Edits to a minibinder against a Chloroflexota PIN-domain protein

The binder covers a largely helical surface of its target, a PIN-domain nucleic acid-binding protein from Chloroflexota. A hydrophobic strip runs through this surface, bordered by charged and polar residues.

Target sequence: MTLPSVLVTDTNIWIDLENGKILADVFRLPYQFFTTDFAVGEFVHPGWAHLHDLGLQTNGLEPEYVLELVRLRQIHRRLSAIDLAALLLARALDASLVTGDRRLNELAKAQGVPVHGVLWILDEMVIHHVLTANQAAIALRKMLDQGARLPDGECQKRFDRWSF

Starting binder, 77 residues: MSEERRELLSEALHILADWMRARGLSSEEDVRKAVEWLKKALLKEFPDDEDEVREYFENLGEEEILEMIREEVERLQ

A model of the two together, with the target as the first chain:
């Protein structure tokens, strides 16, 4: 696995992390977290100012990416411009994308962009000793209780792993 | 101009408005620069459609397009 210093995120990942009560802890990971300028207005809860104070940064897409967004929207009509902008930013920065959206995940893979979900974030938090295994299990349970849509089997593997 | 090309140009304007909103760009000068950039970029990217792109912007009128984009950017804020 490449260990890029930069992660580009969609907005839903932060909702899950807030629901897991680990939002601030995520920024103790050895990564720089970016989102697009496009996404700033979409952060209602948790809000942009709060996330920015914690360490979430923006990066702007250059204007030529507007045309790329138009092209991708014409092909991938089920993905929002905000989702596609996150993918394009990750590609432009040679960074990894973090998203829970299966369609965006599949497109990222097809374009050679490394892509992960919130379960990977929890894995990293345990690996880097930001959370104990028990704390990660509690956070995952809270996310599921609040409606996070995560694959049951993958969640169970983590619960099994983190019980010990 | 075909319906497909009208749809493409309309989507491009919408995305441009969202891009401007994200950057806090809403002055008349900002809108004019963004529209001119978009027109130039579309002409370069779609050379087979040059006449249709120019006709689209001419038919709407530059001032009309500027007003439409500015109103959408300000309305969404």
């Amino acid at each position: 696995m490449t260990l890029p210093s930069v992660l580009v995120t969609d907005t839903n990942i932060w909702i899950d992390l807030e629901n897991g009560k680990i939002l601030a802890d995520v920024f103790r990971l050895p990564y720089q977290f970016f989102t697009t300028d496009f996404a700033v207005g979409e952060f209602v809860h948790p809000g942009w100012a709060h996330l920015h104070d914690l360490g979430l940064q923006t990066n702007g897409l250059e204007p030529e990416y507007v045309l790329e967004l138009v092209r991708l929207r014409q092909i991938h009509r089920r993905l929002s411009a905000i989702d596609l902008a996150a993918l394009l930013l990750a590609r432009a920065l040679d960074a990894s994308l973090v998203t829970g959206d299966r369609r965006l995940n599949e497109l990222a893979k097809a374009q050679g962009v490394p892509v992960h979900g919130v379960l990977w974030i929890l894995d990293e938090m345990v690996i880097h000793h930001v959370l104990t295994a028990n704390q990660a299990a509690i956070a995952l349970r809270k996310m599921l209780d609040q409606g996070a849509r995560l694959p049951d089997g993958e969640c169970q593997k983590r619960f099994d792993r983190w019980s010990f | 101009m075909s319906e497909e090309r009208r749809e493409l140009l309309s989507e491009a304007l919408h995305i441009l408005a969202d891009w401007m909103r994200a950057r806090g760009l809403s002055s008349e000068e900002d809108v004019r620069k963004a529209v001119e950039w978009l027109k130039k970029a579309l002409l370069k990217e779609f050379p087979d459609d040059e006449d249709e792109v120019r006709e689209y912007f001419e038919n709407l009128g530059e001032e009309e397009i500027l007003e439409m984009i500015r109103e959408e950017v300000e309305r969404l804020q």

Binder helix 1 lies along target F38, P63, V66, L69 and V70, forming salt bridges with target R73 and R77 toward one end and D37 at the other. Helix 2 covers the region around target L67 and R71. All structures and binding changes are computed by a predictive model, not measured in the lab. Each mutant is built on, and compared with, the best design so far, the incumbent.

(1) L16F+D18M+L76H. In helix 1, L16 grazes target V66, while D18, like L76 in helix 4, has no stable contact. The mutant is predicted to bind more tightly and becomes the incumbent. F16 rests against target V66, M18 meets target F38 and I82, and H76 hydrogen-bonds to target E42. Binder L8 and I15 gain contacts, while W37 loses some. Wider hydrophobic coverage plausibly helps, although the edits' effects cannot be separated.

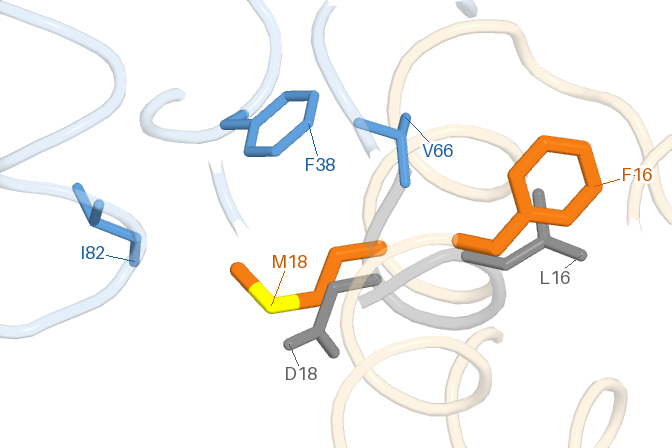
D18M and L16F beside target F38, V66 and I82, with old side chains gray, new ones orange and target residues blue. Throughout, dashed lines are the polar contacts of just the one model drawn; the discussion ignores those that don't recur across predictions.

(2) A22F+E45D. A22 in helix 1 sits against target D37 and F38, and E45 in helix 2 forms a salt bridge with target R71. Predicted affinity decreases, and the incumbent stays. The mutant cannot be placed reliably on the target. A phenyl ring may crowd the space that alanine fills, or the shorter aspartate may fall short of the arginine.

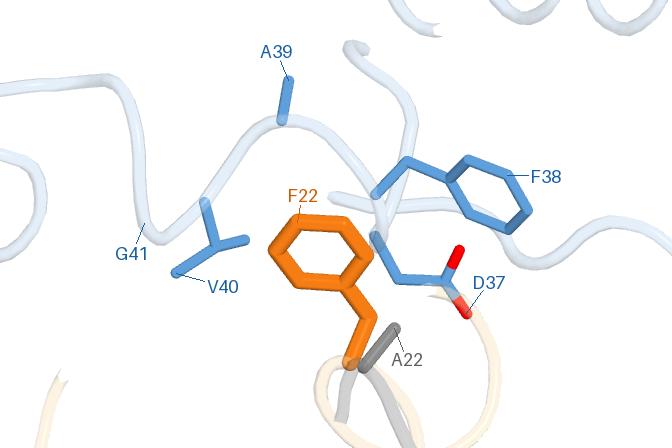
A22F, laid onto the earlier design's pose, with target D37 through G41.

(3) A22S+E45D. The edits again replace the alanine beside target D37 and F38 and the glutamate paired with target R71. Predicted binding is about the same, and neither edit is kept. S22 touches target D37, and D45 trades the salt bridge for contact with target L67. Only position 22 differs from mutant 2, which implicates phenylalanine in that loss, probably through its bulk.

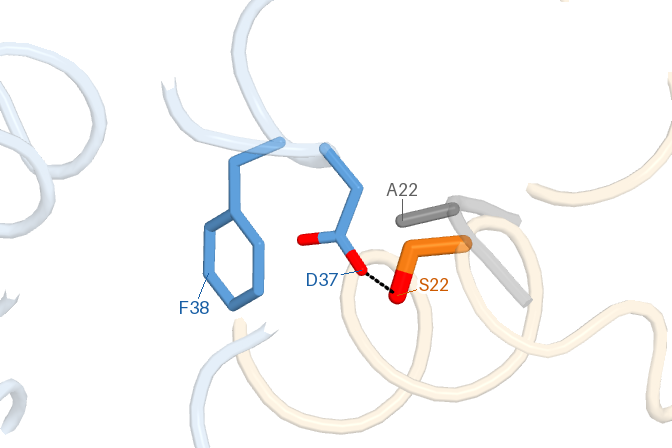
A22S with target D37 and F38.

(4) A12W+W19M+W37M. In helix 1, A12 touches target V70, while W19 lies against target F38, P63 and V66 and hydrogen-bonds to the target's L61 backbone. W37 in helix 2 meets target P63. The mutant is inferior by the score and is dropped. No dependable pose emerges. Methionine lacks the broad ring and hydrogen-bond donor of W19, but crowding at position 12 or the loss of W37 could also matter.

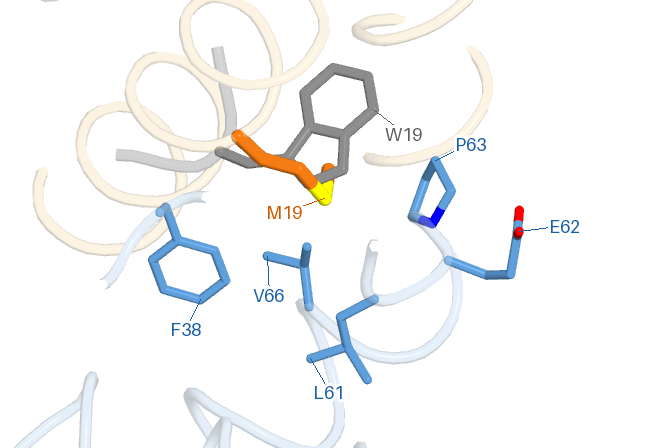
W19M with target F38, L61, P63 and V66.

(5) R23K. R23 in helix 1 pairs with target D37 and hydrogen-bonds to the target's L61 backbone. Predicted affinity increases, and K23 is carried forward. Lysine keeps the salt bridge without the backbone bond, suggesting that positive charge is the useful feature here. The contacts alone do not explain the gain.

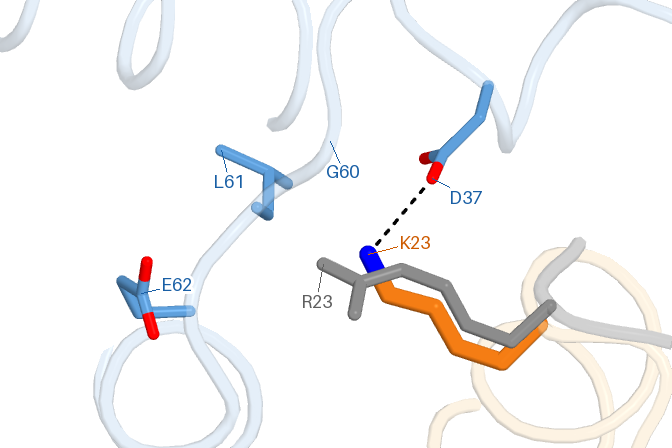
R23K with target D37, G60, L61 and E62.

(6) A12L+R21L+A41S. In helix 1, A12 touches target V70 and R21 hydrogen-bonds to the target's F38 backbone, while A41 in helix 2 meets target L67. The modelled interface deteriorates sharply, and the edits are discarded. Without a reliable pose, crowding, a lost hydrogen bond and a hydroxyl beside leucine all remain possible causes. Both mutants enlarging A12 fare poorly, though neither isolates it.

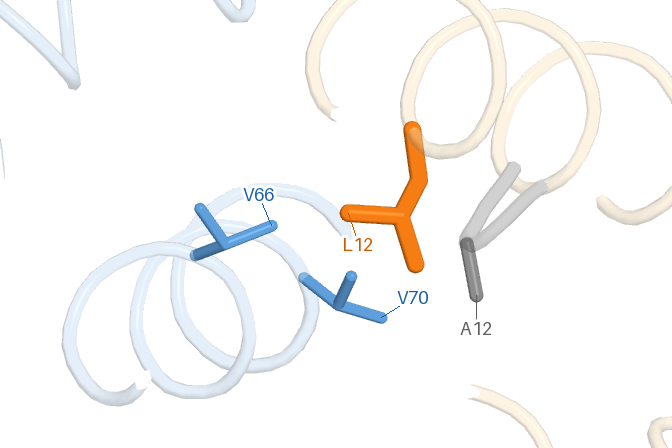
A12L with target V66 and V70.

(7) I15P+A22I+K23E. Along helix 1, I15 nestles among target F38, L69, V70 and A81, A22 touches target D37, and K23 pairs with that same aspartate. The mutant is predicted to bind far more weakly and is dropped. Its placement is uncertain, but each edit has a plausible cost: proline disrupts helices, isoleucine adds bulk, and glutamate brings like charges together.

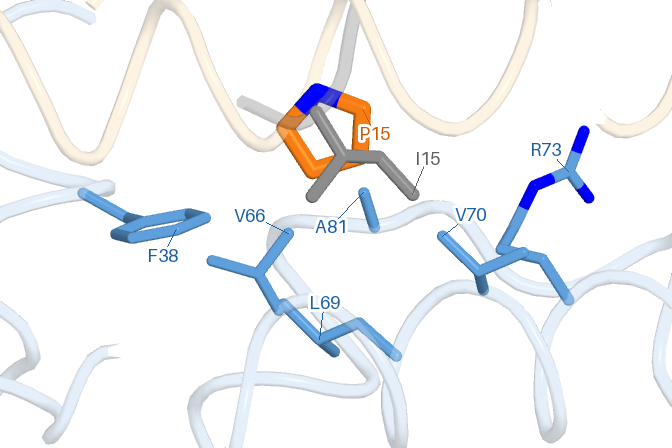
I15P, laid onto the earlier design's pose, with target F38, L69, V70 and A81.

(8) L8V+W37Y. L8 in helix 1 contacts target V70 and Q74, and W37 in helix 2 contacts target P63. The predicted effect is neutral, so the incumbent stays. V8 retains only target Q74, while Y37 keeps target P63 and adds a hydrogen bond to the target's E64 backbone. The changes may offset each other, or both may matter little.

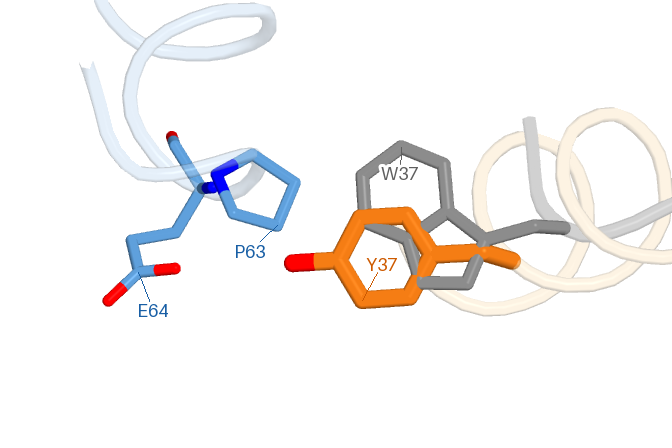
W37Y with target P63 and E64.

(9) L8F+S10A. L8 lies against target V70 and Q74, whereas S10, also in helix 1, has no lasting contact. The modelled interface improves, giving a new incumbent. F8 spans target V70 and R71, binder E11 gains contact with target V70, and A10 stays off the interface. The ring may cover the surface more fully and alanine may stabilize the helix, so either could contribute.

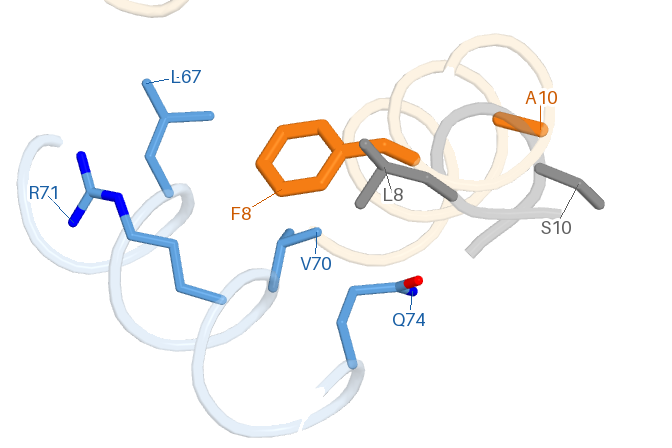
L8F and S10A with target L67, V70, R71 and Q74.

(10) L60Y. L60 lies in helix 3 and makes no consistent target contact. The predicted effect is negative, and leucine is retained. Y60 does not engage the target either, so the contacts offer no explanation. An effect on the binder's own fold is possible.

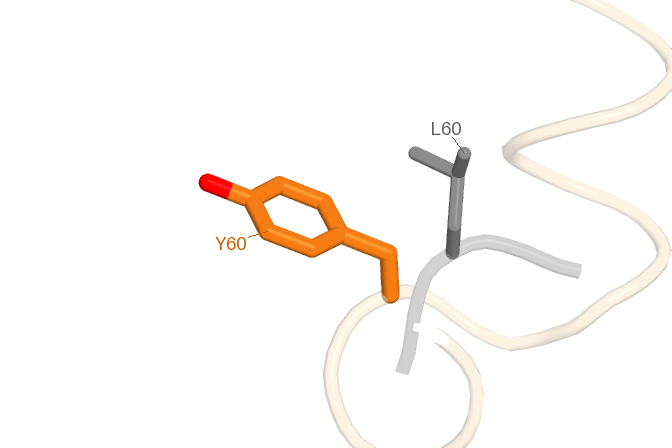
L60Y, with the old binder laid onto the new pose and no target residue near enough to draw.

(11) E7Q+R21H. Both helix 1 residues make only glancing contact, E7 with target R77 and R21 with target D37 and F38. The mutant is predicted to bind more weakly and is set aside. Q7 brushes target Q74, and H21 has no stable partner. Each edit removes a charge near an opposite one on the target, which may weaken longer-range attraction.

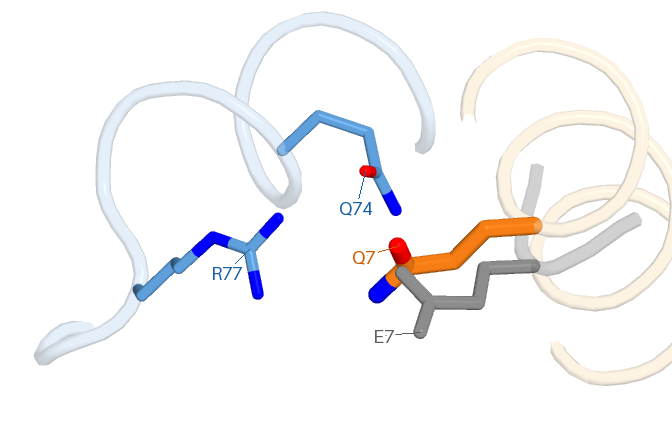
E7Q with target Q74 and R77.

(12) K39M. K39 in helix 2 has no persistent target contact. Predicted affinity is essentially unchanged, and the edit is not kept. M39 also stays clear of the target, which probably explains why losing this charge matters little.

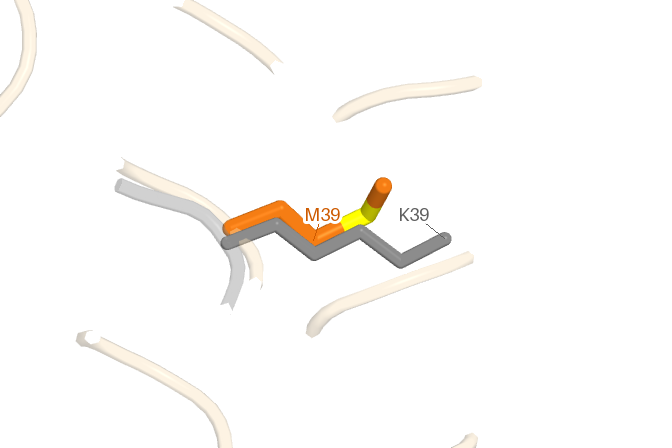
K39M, with no target residue near enough to draw.

(13) F16Q+M18L. In helix 1, F16 rests on target V66, and M18 on target F38 and I82. The modelled interface deteriorates, and the incumbent stands. Q16 only grazes target V66, and L18 keeps target F38 but loses I82. New contacts from binder W37 and E45 do not make up the difference. Polarity at position 16, shorter reach at 18, or both may be responsible.

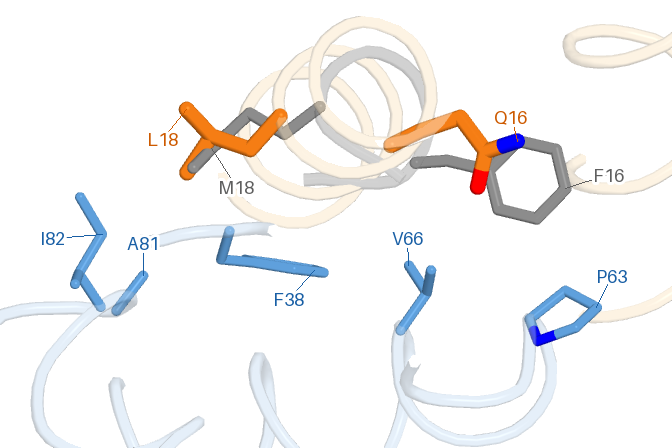
M18L and F16Q with target F38, V66 and I82.

(14) E11Y+E45Q. E11 in helix 1 lies against target V70 and forms a salt bridge with target R73, while E45 in helix 2 pairs with target R71. Predicted affinity decreases, and both glutamates are retained. Y11 preserves the packing and Q45 hydrogen-bonds to target R71, but both salt bridges disappear. Binder F8 also loses target R71, and I15 loses target A81. Neutral side chains may suit this arginine-rich edge less well.

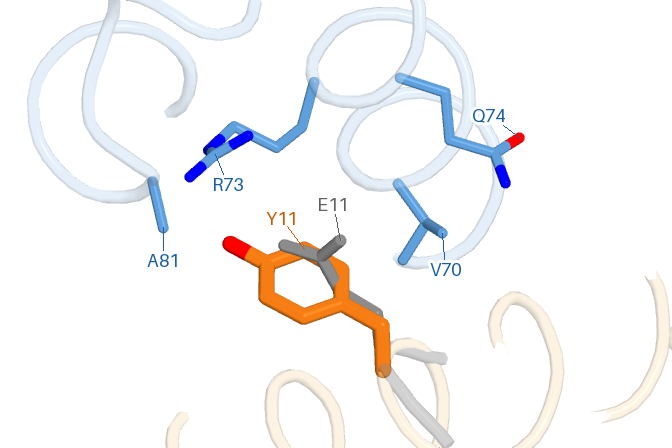
E11Y with target V70, R73, Q74 and A81.

(15) S2T+I15V+K39M. I15 in helix 1 contacts target L69, V70 and A81, while S2 in a loop and K39 in helix 2 lie off the interface. The mutant is about level by the score and is not adopted. V15 keeps target L69 and V70 and exchanges A81 for V66, suggesting that either branched hydrophobic residue fits.

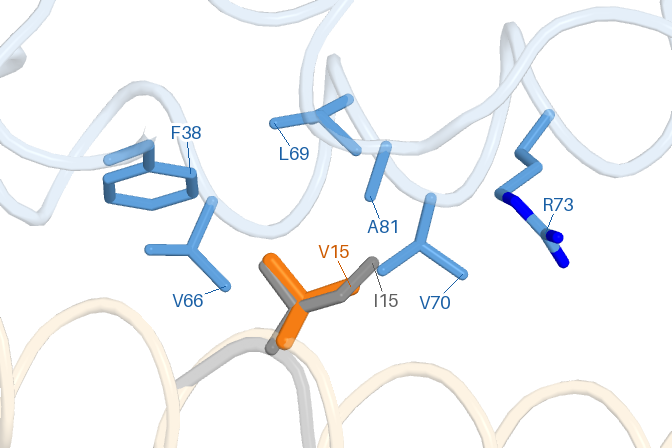
I15V with target V66, L69, V70 and A81.

(16) F8I+I15V+R21H. Along helix 1, F8 covers target V70 and R71, I15 meets target L69, V70 and A81, and R21 skims target D37 and F38. The predicted effect is strongly negative, and the incumbent stays. I8 makes only faint contact with target V70 and Q74, and H21 has no stable partner. V15 sits as in mutant 15, so the lost ring, the lost arginine or both are likelier causes.

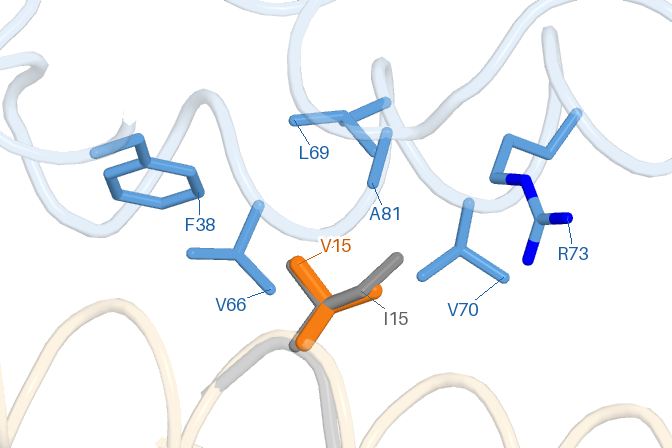
I15V with target F38, V66, L69 and V70.

(17) E11K+K23I. In helix 1, E11 touches target V70 and pairs with target R73, while K23 pairs with target D37. The mutant is far inferior by the score and is discarded. It has no trustworthy pose. Lysine would probably repel the target arginine, and isoleucine cannot form a salt bridge with the aspartate.

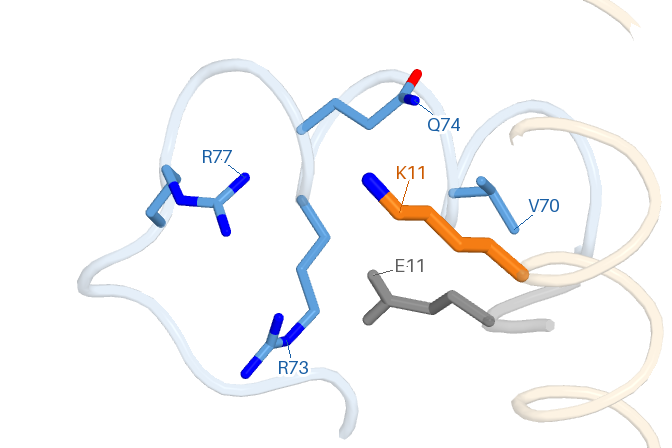
E11K with target V70, R73, Q74 and R77.

(18) E7W+I15V. In helix 1, E7 only brushes target R77, and I15 contacts target L69, V70 and A81. Predicted affinity increases, and both edits are kept. W7 lies against target R73, Q74 and R77, and V15 meets target F38, V66, L69 and V70. Binder E4 gains a hydrogen bond to target Q74 and a salt bridge with target R77. Given the neutral outcome of mutant 15, the indole's contact with these long side chains may explain the gain, although E7W is not tested alone.

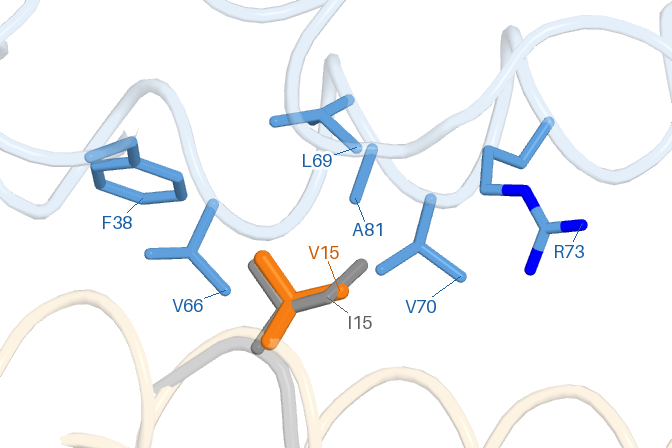
I15V with target F38, V66, L69, V70 and R73.

Mutant 18 is the best design overall, carrying E7W+L8F+S10A+I15V+L16F+D18M+R23K+L76H. It is predicted to bind far more tightly than the starting binder, and its interface is modelled with confidence.

Final sequence: MSEERRWFLAEALHVFAMWMRAKGLSSEEDVRKAVEWLKKALLKEFPDDEDEVREYFENLGEEEILEMIREEVERHQ

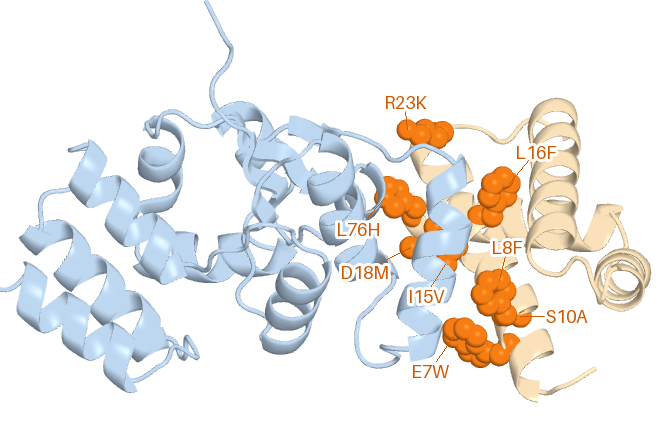
The whole final complex, with the target pale blue, the binder pale orange and side chains that differ from the start as orange spheres.

The predictions favor a binder whose helix 1 presents a broad hydrophobic face. Aromatic residues at positions 7 and 8 cover the target between V70 and R77, and valine or isoleucine at 15 sits on target L69 and V70. Binder F16, M18 and W19 extend this face over target V66, F38, I82 and P63, with W19 also hydrogen-bonding to the target's L61 backbone. Support comes from binder W37 on target P63 and E64, L42 on target L67, and H76, which ends up against target G41.

Around this face, the predictions favor complementary charges: glutamates at binder positions 4 and 11 for target R77 and R73, and lysine at 23 for target D37. The salt bridge from binder E45 to target R71 appears more dispensable. They favor a small residue at position 22, and possibly at 12. Although the evidence comes from combined edits, they also argue against proline within helix 1, reversed charges at 11 or 23, replacing R21, and removing the rings at 8, 16 or 19.